Nanobody replacements at the surface of LexA

The target is the transcriptional repressor LexA from Peptostreptococcaceae: VLDSNKYELGYGVQPEILQIPLVGQVTAGIPILSEHNIEKYIALPANLVKGSDSFALRIKGDSMVNAGILNNDFVIVDKKYQAINNEIVVAIVHNEYATVKRFKKSDDCIILKPENDYMDSIVLNSKDVSIVGIVTGVFRVL

The starting binder is a nanobody (VHH): DVQLQASGGGSVQAGGSLRLSCVASQNIRVFLAFGWYRQVPGSQRERVALINDIREYYAGSVEGRFTISRDNAKNSIYLQMNNLKPEDSAVYYCRAYTSKEYWGQGTQVTVSS

A model of the two together, with the target as the first chain:
């Protein structure tokens, strides 16, 4: 069988460029990708973006510094409603508070772990946590 | 067990400014979010500001006039209130949130015309 992968691997083919929305708010009751919630678009090669509904978010604070996510970084978020253990999630807690933390689910509890030596994990009832997406990339504009 | 102590209320003429403070009994880095709420007698508490590890949020009635901030070194959350209006008169409460919610005692703000 001719290995069609030679033709599909592309001779100099570049990934397409995606326009990733930078969103302003992650709150209950506001659609994440609504026109009024989009601040601007960020152009990224498609091979750096996991999902078709990905968005970018600016990080405030230092809760994830040990994961290499610093204050004022941008994170790329793959929009999803479920997470697996050890993923970094964007989550809404108690239908009120958005946060970015390392995720672990155990029975009826969700543990949101900061990646910071001075911060403790937060244990929550699973019914009180809504997953908005999975952080799949970080970039920093100097 | 977390205790929050709110202060900084008082009387001010319309157009004036006040700065509310909320001091926590423990390291405020353990909280997911902080909020300032206000209540007029006979009404439900209204959230006027929230800060988390993504951004600050404000009620439409105070946006552009109020600023929430935190100072981890002083275990303190602030609400800077500028261009105050008589409609801003209320008892103001701070709130901190982890797996439970914690409320400070109120501090009265009175704005006269």
């Amino acid at each position: 069988v001719l290995d069609s992968n030679k033709y599909e691997l592309g001779y100099g083919v570049q990934p397409e460029i995606l326009q990733i929305p930078l969103v302003g708010q992650v709150t209950a009751g506001i659609p994440i990708l609504s026109e009024h919630n989009i601040e601007k678009y960020i152009a990224l090669p498609a091979n750096l973006v996991k999902g078709s509904d990905s968005f970018a978010l600016r990080i405030k604070g230092d809760s994830m510094v040990n994961a290499g996510i610093l204050n004022n970084d941008f994170v790329i978020v793959d929009k999803k409603y479920q997470a697996i253990n050890n993923e970094i999630v964007v989550a809404i807690v108690h239908n009120e508070y958005a946060t970015v933390k390392r995720f672990k689910k155990s029975d009826d509890c969700i543990i949101l772990k900061p990646e910071n030596d001075y911060m403790d994990s937060i244990v929550l009832n699973s019914k009180d946590v809504s997953i908005v997406g999975i952080v799949t990339g970080v970039f920093r504009v100097l | 067990d977390v205790q929050l102590q709110a202060s900084g209320g008082g009387s001010v003429q319309a157009g004036g400014s006040l700065r509310l403070s909320c001091v926590a009994s423990q390291n405020i880095r353990v909280f997911l979010a902080f909020g300032w709420y206000r209540q007029v007698p006979g009404s439900q508490r209204e959230r006027v500001a929230l800060i988390n590890d993504i951004r600050e949020y404000y009620a439409g009635s105070v946006e552009g006039r109020f600023t929430i901030s935190r100072d981890n070194a002083k275990n303190s959350i602030y609400l800077q209130m500028n261009n105050l209006k008589p409609e801003d008169s209320a008892v103001y409460y701070c709130r901190a949130y982890t797996s439970k919610e914690y409320w400070g005692q109120g501090t009265q703000v009175t704005v006269s015309s």

The site consists of target strands, including the one running from E96 to K101, and neighbouring loops. At the start, the binder's CDR2 lies against target A98 to K101 and reaches K60 and the loop around Q25. CDR1 touches target D62, Y97 and I122, while CDR3 meets target E96 and Y97.

All structures and binding effects here are inferred by computation, not observed in experiments. Numbering is sequential along each chain and follows no antibody scheme. Every replacement is in the binder, and each design is compared with its parent, the best design up to that point.

1. D53F replaces a CDR2 aspartate that forms a salt bridge with target K101, hydrogen bonds with target S63 and T99, and a backbone hydrogen bond with target K60. The design ranks lower, so the starting sequence remains the parent. No reliable binding pose emerges. Phenylalanine has neither charge nor side-chain hydrogen bonding, which probably makes it a poor match for this polar cluster.

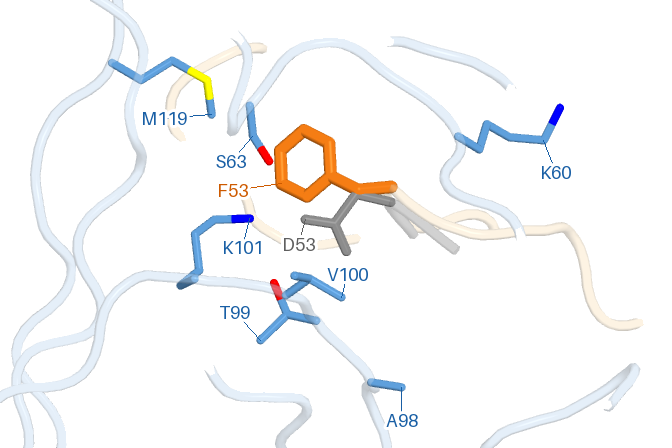
D53F laid onto the parent's pose near target K60, S63, T99 and K101, with the old side chain gray, the new one orange and target residues blue. These views use one predicted model apiece and draw its polar contacts as dashes; the text follows the consensus of the predictions, so the two can differ.

2. Y57L changes a CDR2 tyrosine resting against target Q25 and T27. This design outperforms the parent in silico and takes its place. Leucine keeps the contact with target Q25 but not T27, and binder Y37 gains a hydrogen bond to target E96. A smaller, aliphatic side chain may settle against this loop more easily than a rigid ring.

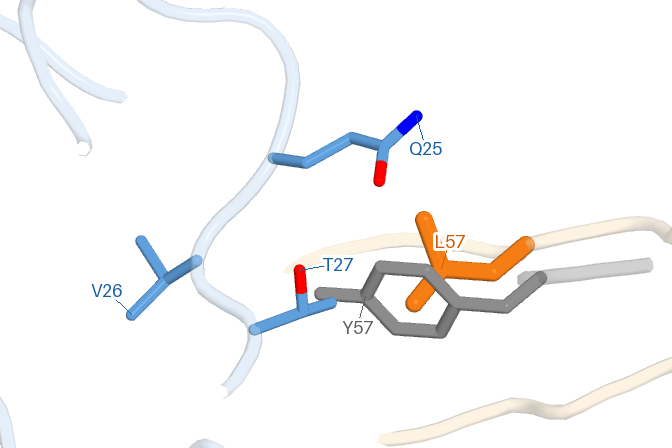
Y57L beside target Q25, V26 and T27.

3. L50F puts a ring in place of the CDR2 leucine that touches target Y97. It ranks lower and is dropped. The complex is too uncertain for contacts to be read. Two aromatic rings can stack favorably, but only with the right spacing and angle, which this position may not offer.

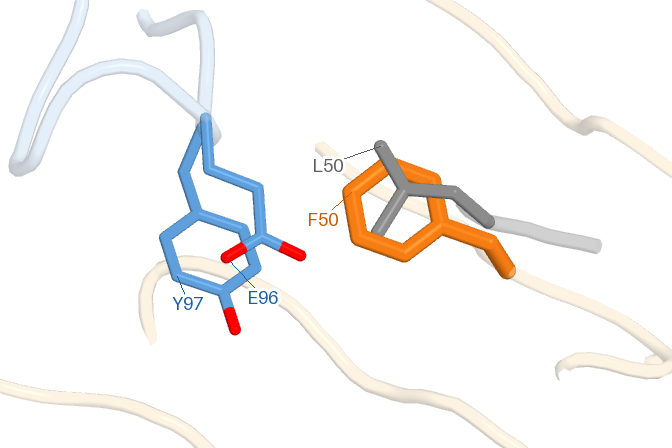
L50F near target E96 and Y97.

4. In CDR1, R29I replaces an arginine that pairs with target D62 and lies against target M119. The ranking is essentially unchanged, and the parent keeps arginine. Isoleucine gives up the salt bridge and contacts target Y118 and M119. Nonpolar contact may compensate for the lost charge pair, or that pair may contribute little to begin with.

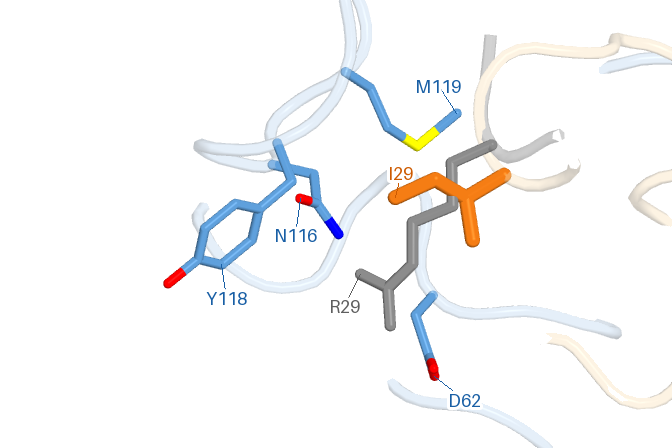
R29I with target D62, Y118 and M119.

5. L57F alters the CDR2 leucine that now touches target Q25. The design underperforms by a wide margin in silico, so leucine stays. It has no dependable pose. Leucine outranks both aromatic residues tried here, which suggests limited room for a ring, although the contacts do not explain why phenylalanine costs so much.

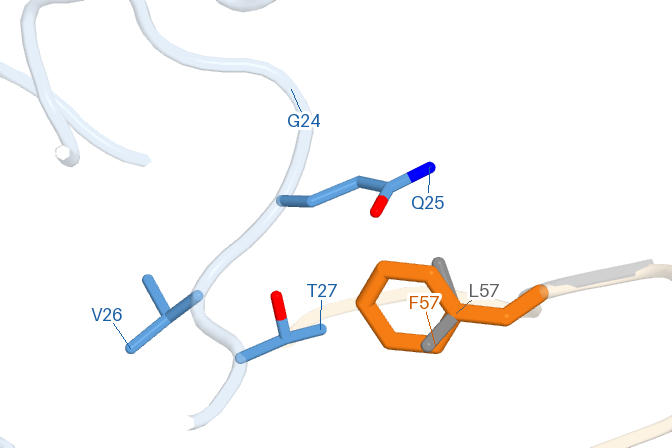
L57F by target residues G24 to T27.

6. L32D and I54F come together. In CDR1, L32 touches target V93, T99 and I122; in CDR2, I54 touches target V26, L57, A98 and V100. The design ranks far higher, and both replacements are carried forward. Binder D32 forms a salt bridge with target K101 and hydrogen bonds with target Y97 and T99. Binder F54 fills a largely hydrophobic patch made of target L57, I59, V90 and A98 to V100. Elsewhere, binder R47 and S99 gain hydrogen bonds to the backbone of target E96 and V123, respectively, while binder Y37 loses its bond. Charge pairing and fuller packing could both help, but this design cannot separate them.

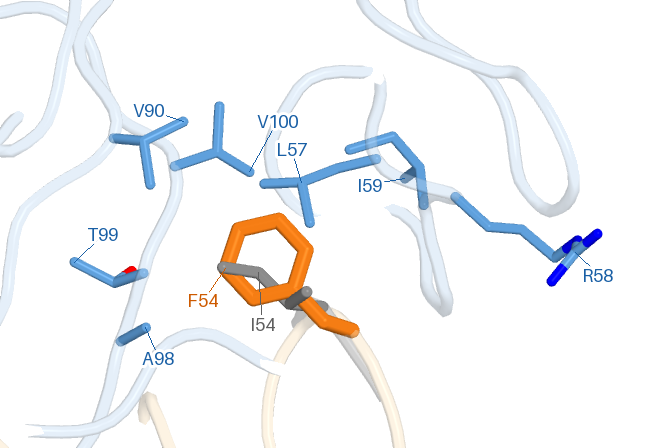
I54F among target L57, I59, V90, A98 and V100.

7. F54T exchanges the ring lying against target L57, I59, V90 and V100 for threonine. The result ranks far lower and is discarded. The binder can no longer be placed with confidence. A short, partly polar side chain probably leaves much of the hydrophobic patch uncovered.

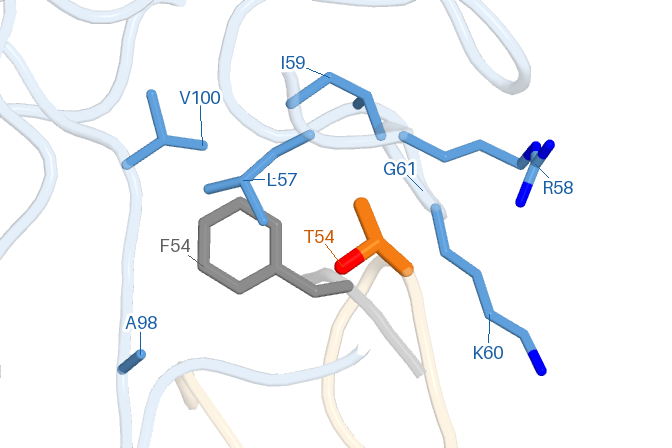
F54T laid onto the parent's pose near target L57, I59, A98 and V100.

8. D32K reverses the charge of the CDR1 residue that pairs with target K101 and hydrogen bonds to target Y97 and T99. In silico it underperforms badly, and aspartate stays. There is no trustworthy pose to inspect, but repulsion between the new lysine and target K101 is a likely cause.

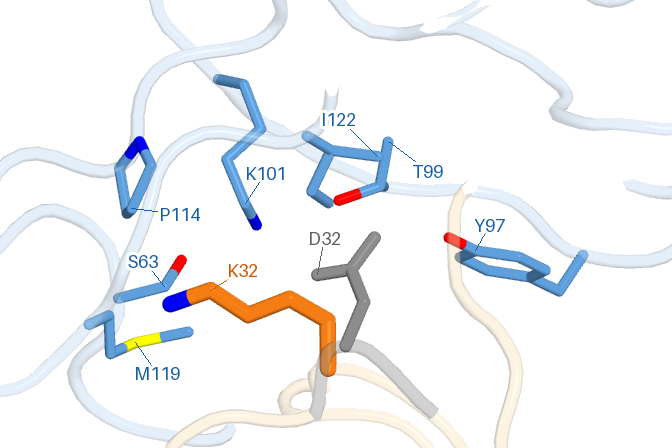
D32K laid onto the parent's pose near target Y97, T99 and K101.

9. L50W and S99D change the CDR2 leucine touching target Y97 and the CDR3 serine bonded to the backbone of target V123. Together they rank far below the parent, and neither is kept. The binding geometry is unresolved. Tryptophan may be too bulky, in line with L50F, and a charged aspartate side chain cannot donate a hydrogen bond as serine can. Either or both could be responsible.

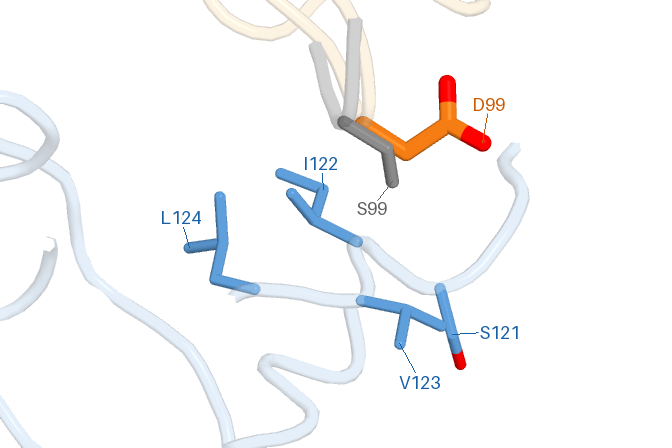
S99D laid onto the parent's pose beside target S121 to L124.

10. L50F is combined with F54Y, changing the leucine against target Y97 and the phenylalanine in the target's hydrophobic patch. This design ranks far lower, leaving the parent in place. No convincing complex is predicted. Burying a tyrosine hydroxyl without a partner could be costly, but L50F ranks lower on its own in design 3, so the share due to F54Y is unknown.

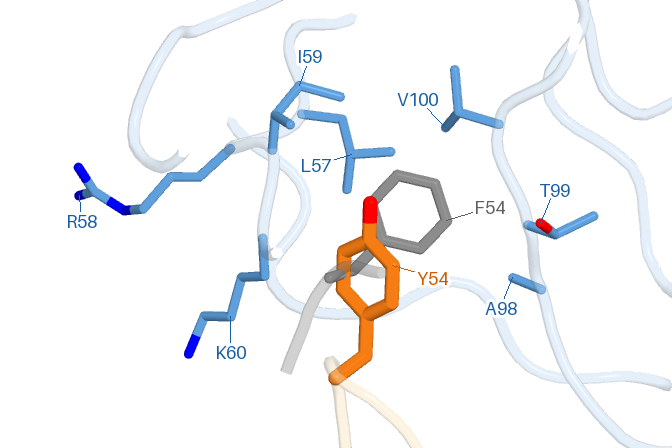
F54Y with target L57, I59, A98 and V100.

11. R55S replaces a CDR2 arginine that forms a salt bridge with target E39, touches target G24 and Q25, and hydrogen bonds to the G24 backbone. It underperforms in silico and is set aside. Serine retains only the hydrogen bond. In CDR1, R29 loses its salt bridge to target D62, and D32 loses its contacts with target T99 and I122. The cost may come from this wider shift as much as from any local loss.

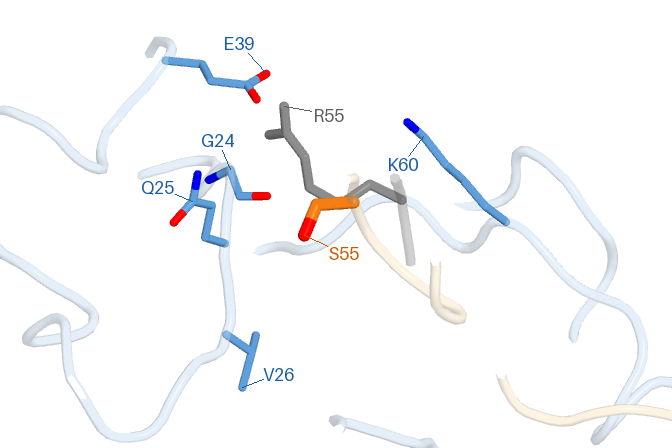
R55S near target G24, Q25 and E39.

12. V30R changes a CDR1 valine that only grazes target Y118. The design ranks higher and becomes the parent. Arginine lies against target D120, forming both a salt bridge and a backbone-to-backbone hydrogen bond with it, and binder F31 now touches that residue too. Binder D32 trades its contacts with target Y97 and I122 for one with M119. The gain probably comes from giving a nearly idle position an oppositely charged partner.

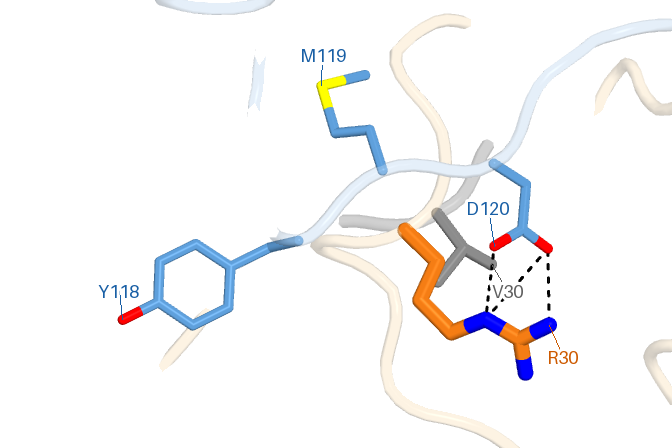
V30R beside target Y118, M119 and D120.

13. R55E and S99D add acids to CDR2 and CDR3. The arginine contacts target G24 and pairs with target E39, while the serine bonds to the backbone of target V123. The pair ranks far lower, and both are dropped. Binder E55 bonds to the backbone of target V26, D99 touches target I122 without serine's hydrogen bond, and R30 loses its backbone bond and packing with target D120. New negative charge near target E39 or D120 may be unfavorable, but neither replacement is tested alone.

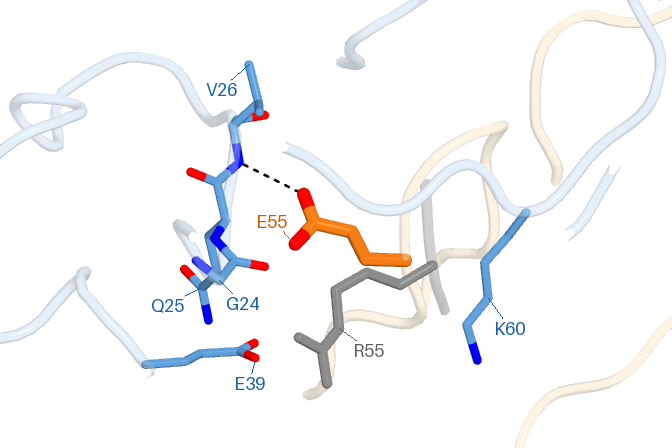
R55E near target G24, V26 and E39.

14. E56Y replaces the CDR2 glutamate that forms a salt bridge with target K60. The parent outperforms it by a large margin in silico and is retained. Tyrosine finds no consistent partner, and binder F31 loses contact with target D120. Exchanging a charge pair for a bulky ring with nothing to rest on is a plausible explanation.

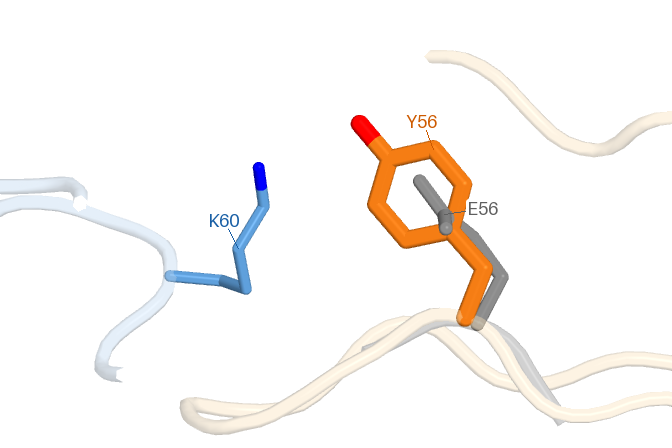
E56Y next to target K60.

15. D32Y changes the aspartate that, in this parent, pairs with target K101, bonds to target T99 and touches target M119. The design ranks about level with the parent, which keeps aspartate. Tyrosine packs against target Y97, K101, P114, M119 and I122 and hydrogen bonds to the backbone of target L112 and D120. Meanwhile, binder R30 and F31 lose some of their hold on target D120. Broader packing and new hydrogen bonds appear to offset the losses, including the salt bridge.

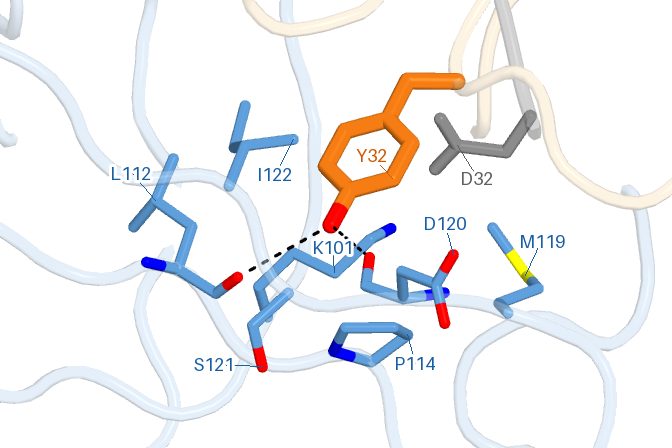
D32Y among target K101, L112, P114, M119, D120 and I122.

16. R30F swaps the arginine paired with target D120 for phenylalanine. It ranks far lower, so arginine stays. The ring rests against target Y118 instead, binder F31 also leaves target D120, and binder N52 loses its hydrogen bond to the backbone of target A98. With valine and phenylalanine both below arginine, this position seems to benefit from charge pairing more than from bulk.

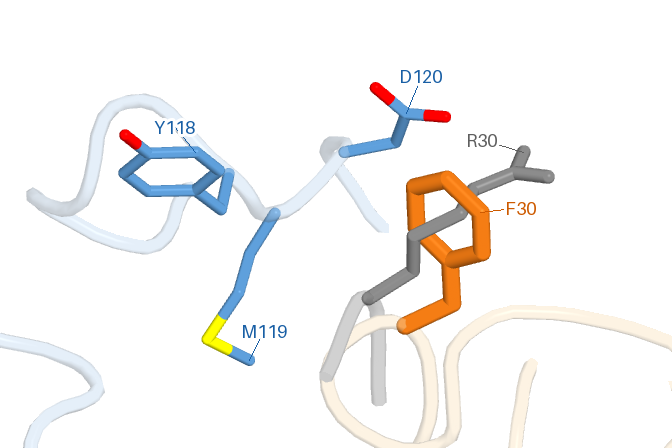
R30F by target Y118, M119 and D120.

17. D32L restores the starting leucine in place of the aspartate that contacts target T99, K101 and M119. The design underperforms in silico and is not kept. Leucine touches target V93, Y97, T99 and I122 without polar bonds, and binder R30 and F31 lose contacts with target D120. This isolates a benefit of aspartate over leucine in the present background. Tyrosine causes the same losses at target D120 yet holds its rank, so the difference may lie in its own hydrogen bonds and wider reach.

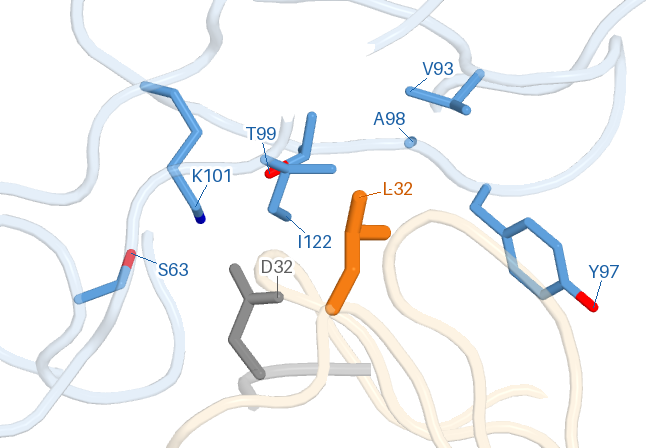
D32L with target V93, Y97, T99, K101 and I122.

18. R55G removes the side chain of the CDR2 arginine that contacts target G24 and pairs with target E39. This design ranks higher, and the replacement is carried forward. Glycine only brushes target K60. Binder D32 regains its contacts with target Y97 and I122 while leaving M119, and binder F31 leaves target D120. The local contacts do not explain the gain. Because serine also gives up the salt bridge but ranks lower, the benefit may lie in backbone conformations that glycine adopts more readily than other residues.

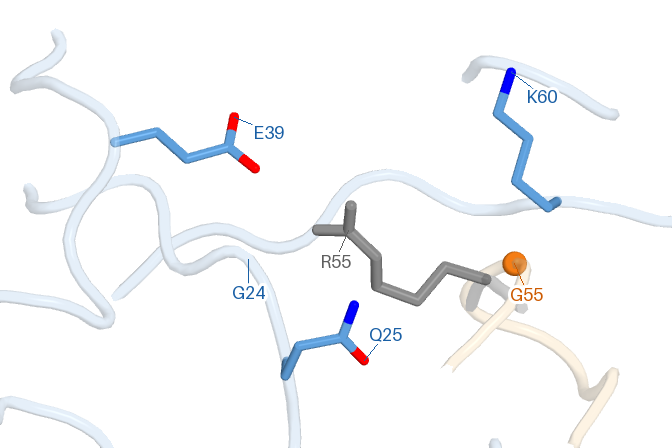
R55G near target G24, Q25, E39 and K60.

The best design overall is design 18, which carries V30R, L32D, I54F, R55G and Y57L. It ranks far higher than the start, and its interface is predicted with confidence.

Its sequence is: DVQLQASGGGSVQAGGSLRLSCVASQNIRRFDAFGWYRQVPGSQRERVALINDFGELYAGSVEGRFTISRDNAKNSIYLQMNNLKPEDSAVYYCRAYTSKEYWGQGTQVTVSS

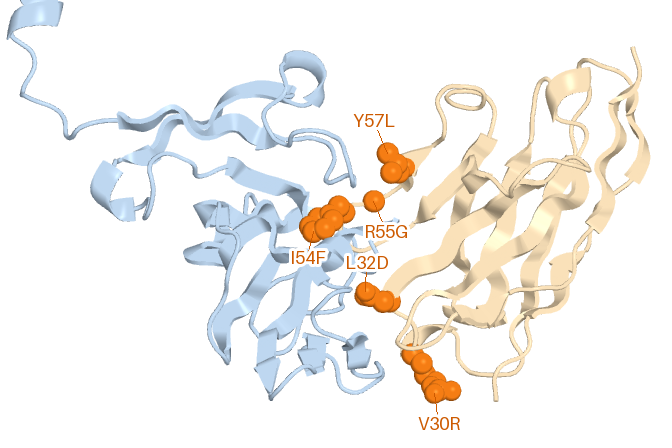
The whole final complex, with the target pale blue, the binder pale orange and the side chains that differ from the start as orange spheres.

Against this target, the predictions favor a hydrophobic anchor beside a polar cluster. Phenylalanine at binder position 54 covers target L57, I59, V90 and V100, while aspartates at binder positions 53 and 32 both engage target T99 and K101. Tyrosine does about as well at position 32 through packing and hydrogen bonds to the target backbone. Arginine is favored at binder position 30, opposite target D120.

Around that core, the predictions favor modest side chains on the binder: leucine at 50 against target Y97, leucine at 57 against target Q25, and glycine at 55. Glutamate is preferred to tyrosine at 56, although its salt bridge is not among the final design's contacts. Position 29 accepts either arginine or isoleucine.

The binder replacements to avoid, as far as the predictions go, are phenylalanine at 30, 50, 53 or 57, lysine or leucine at 32, threonine at 54, serine at 55 and tyrosine at 56. L50W, F54Y, R55E and S99D are suspect too, but they appear only in paired replacements, so their individual effects on predicted binding remain open.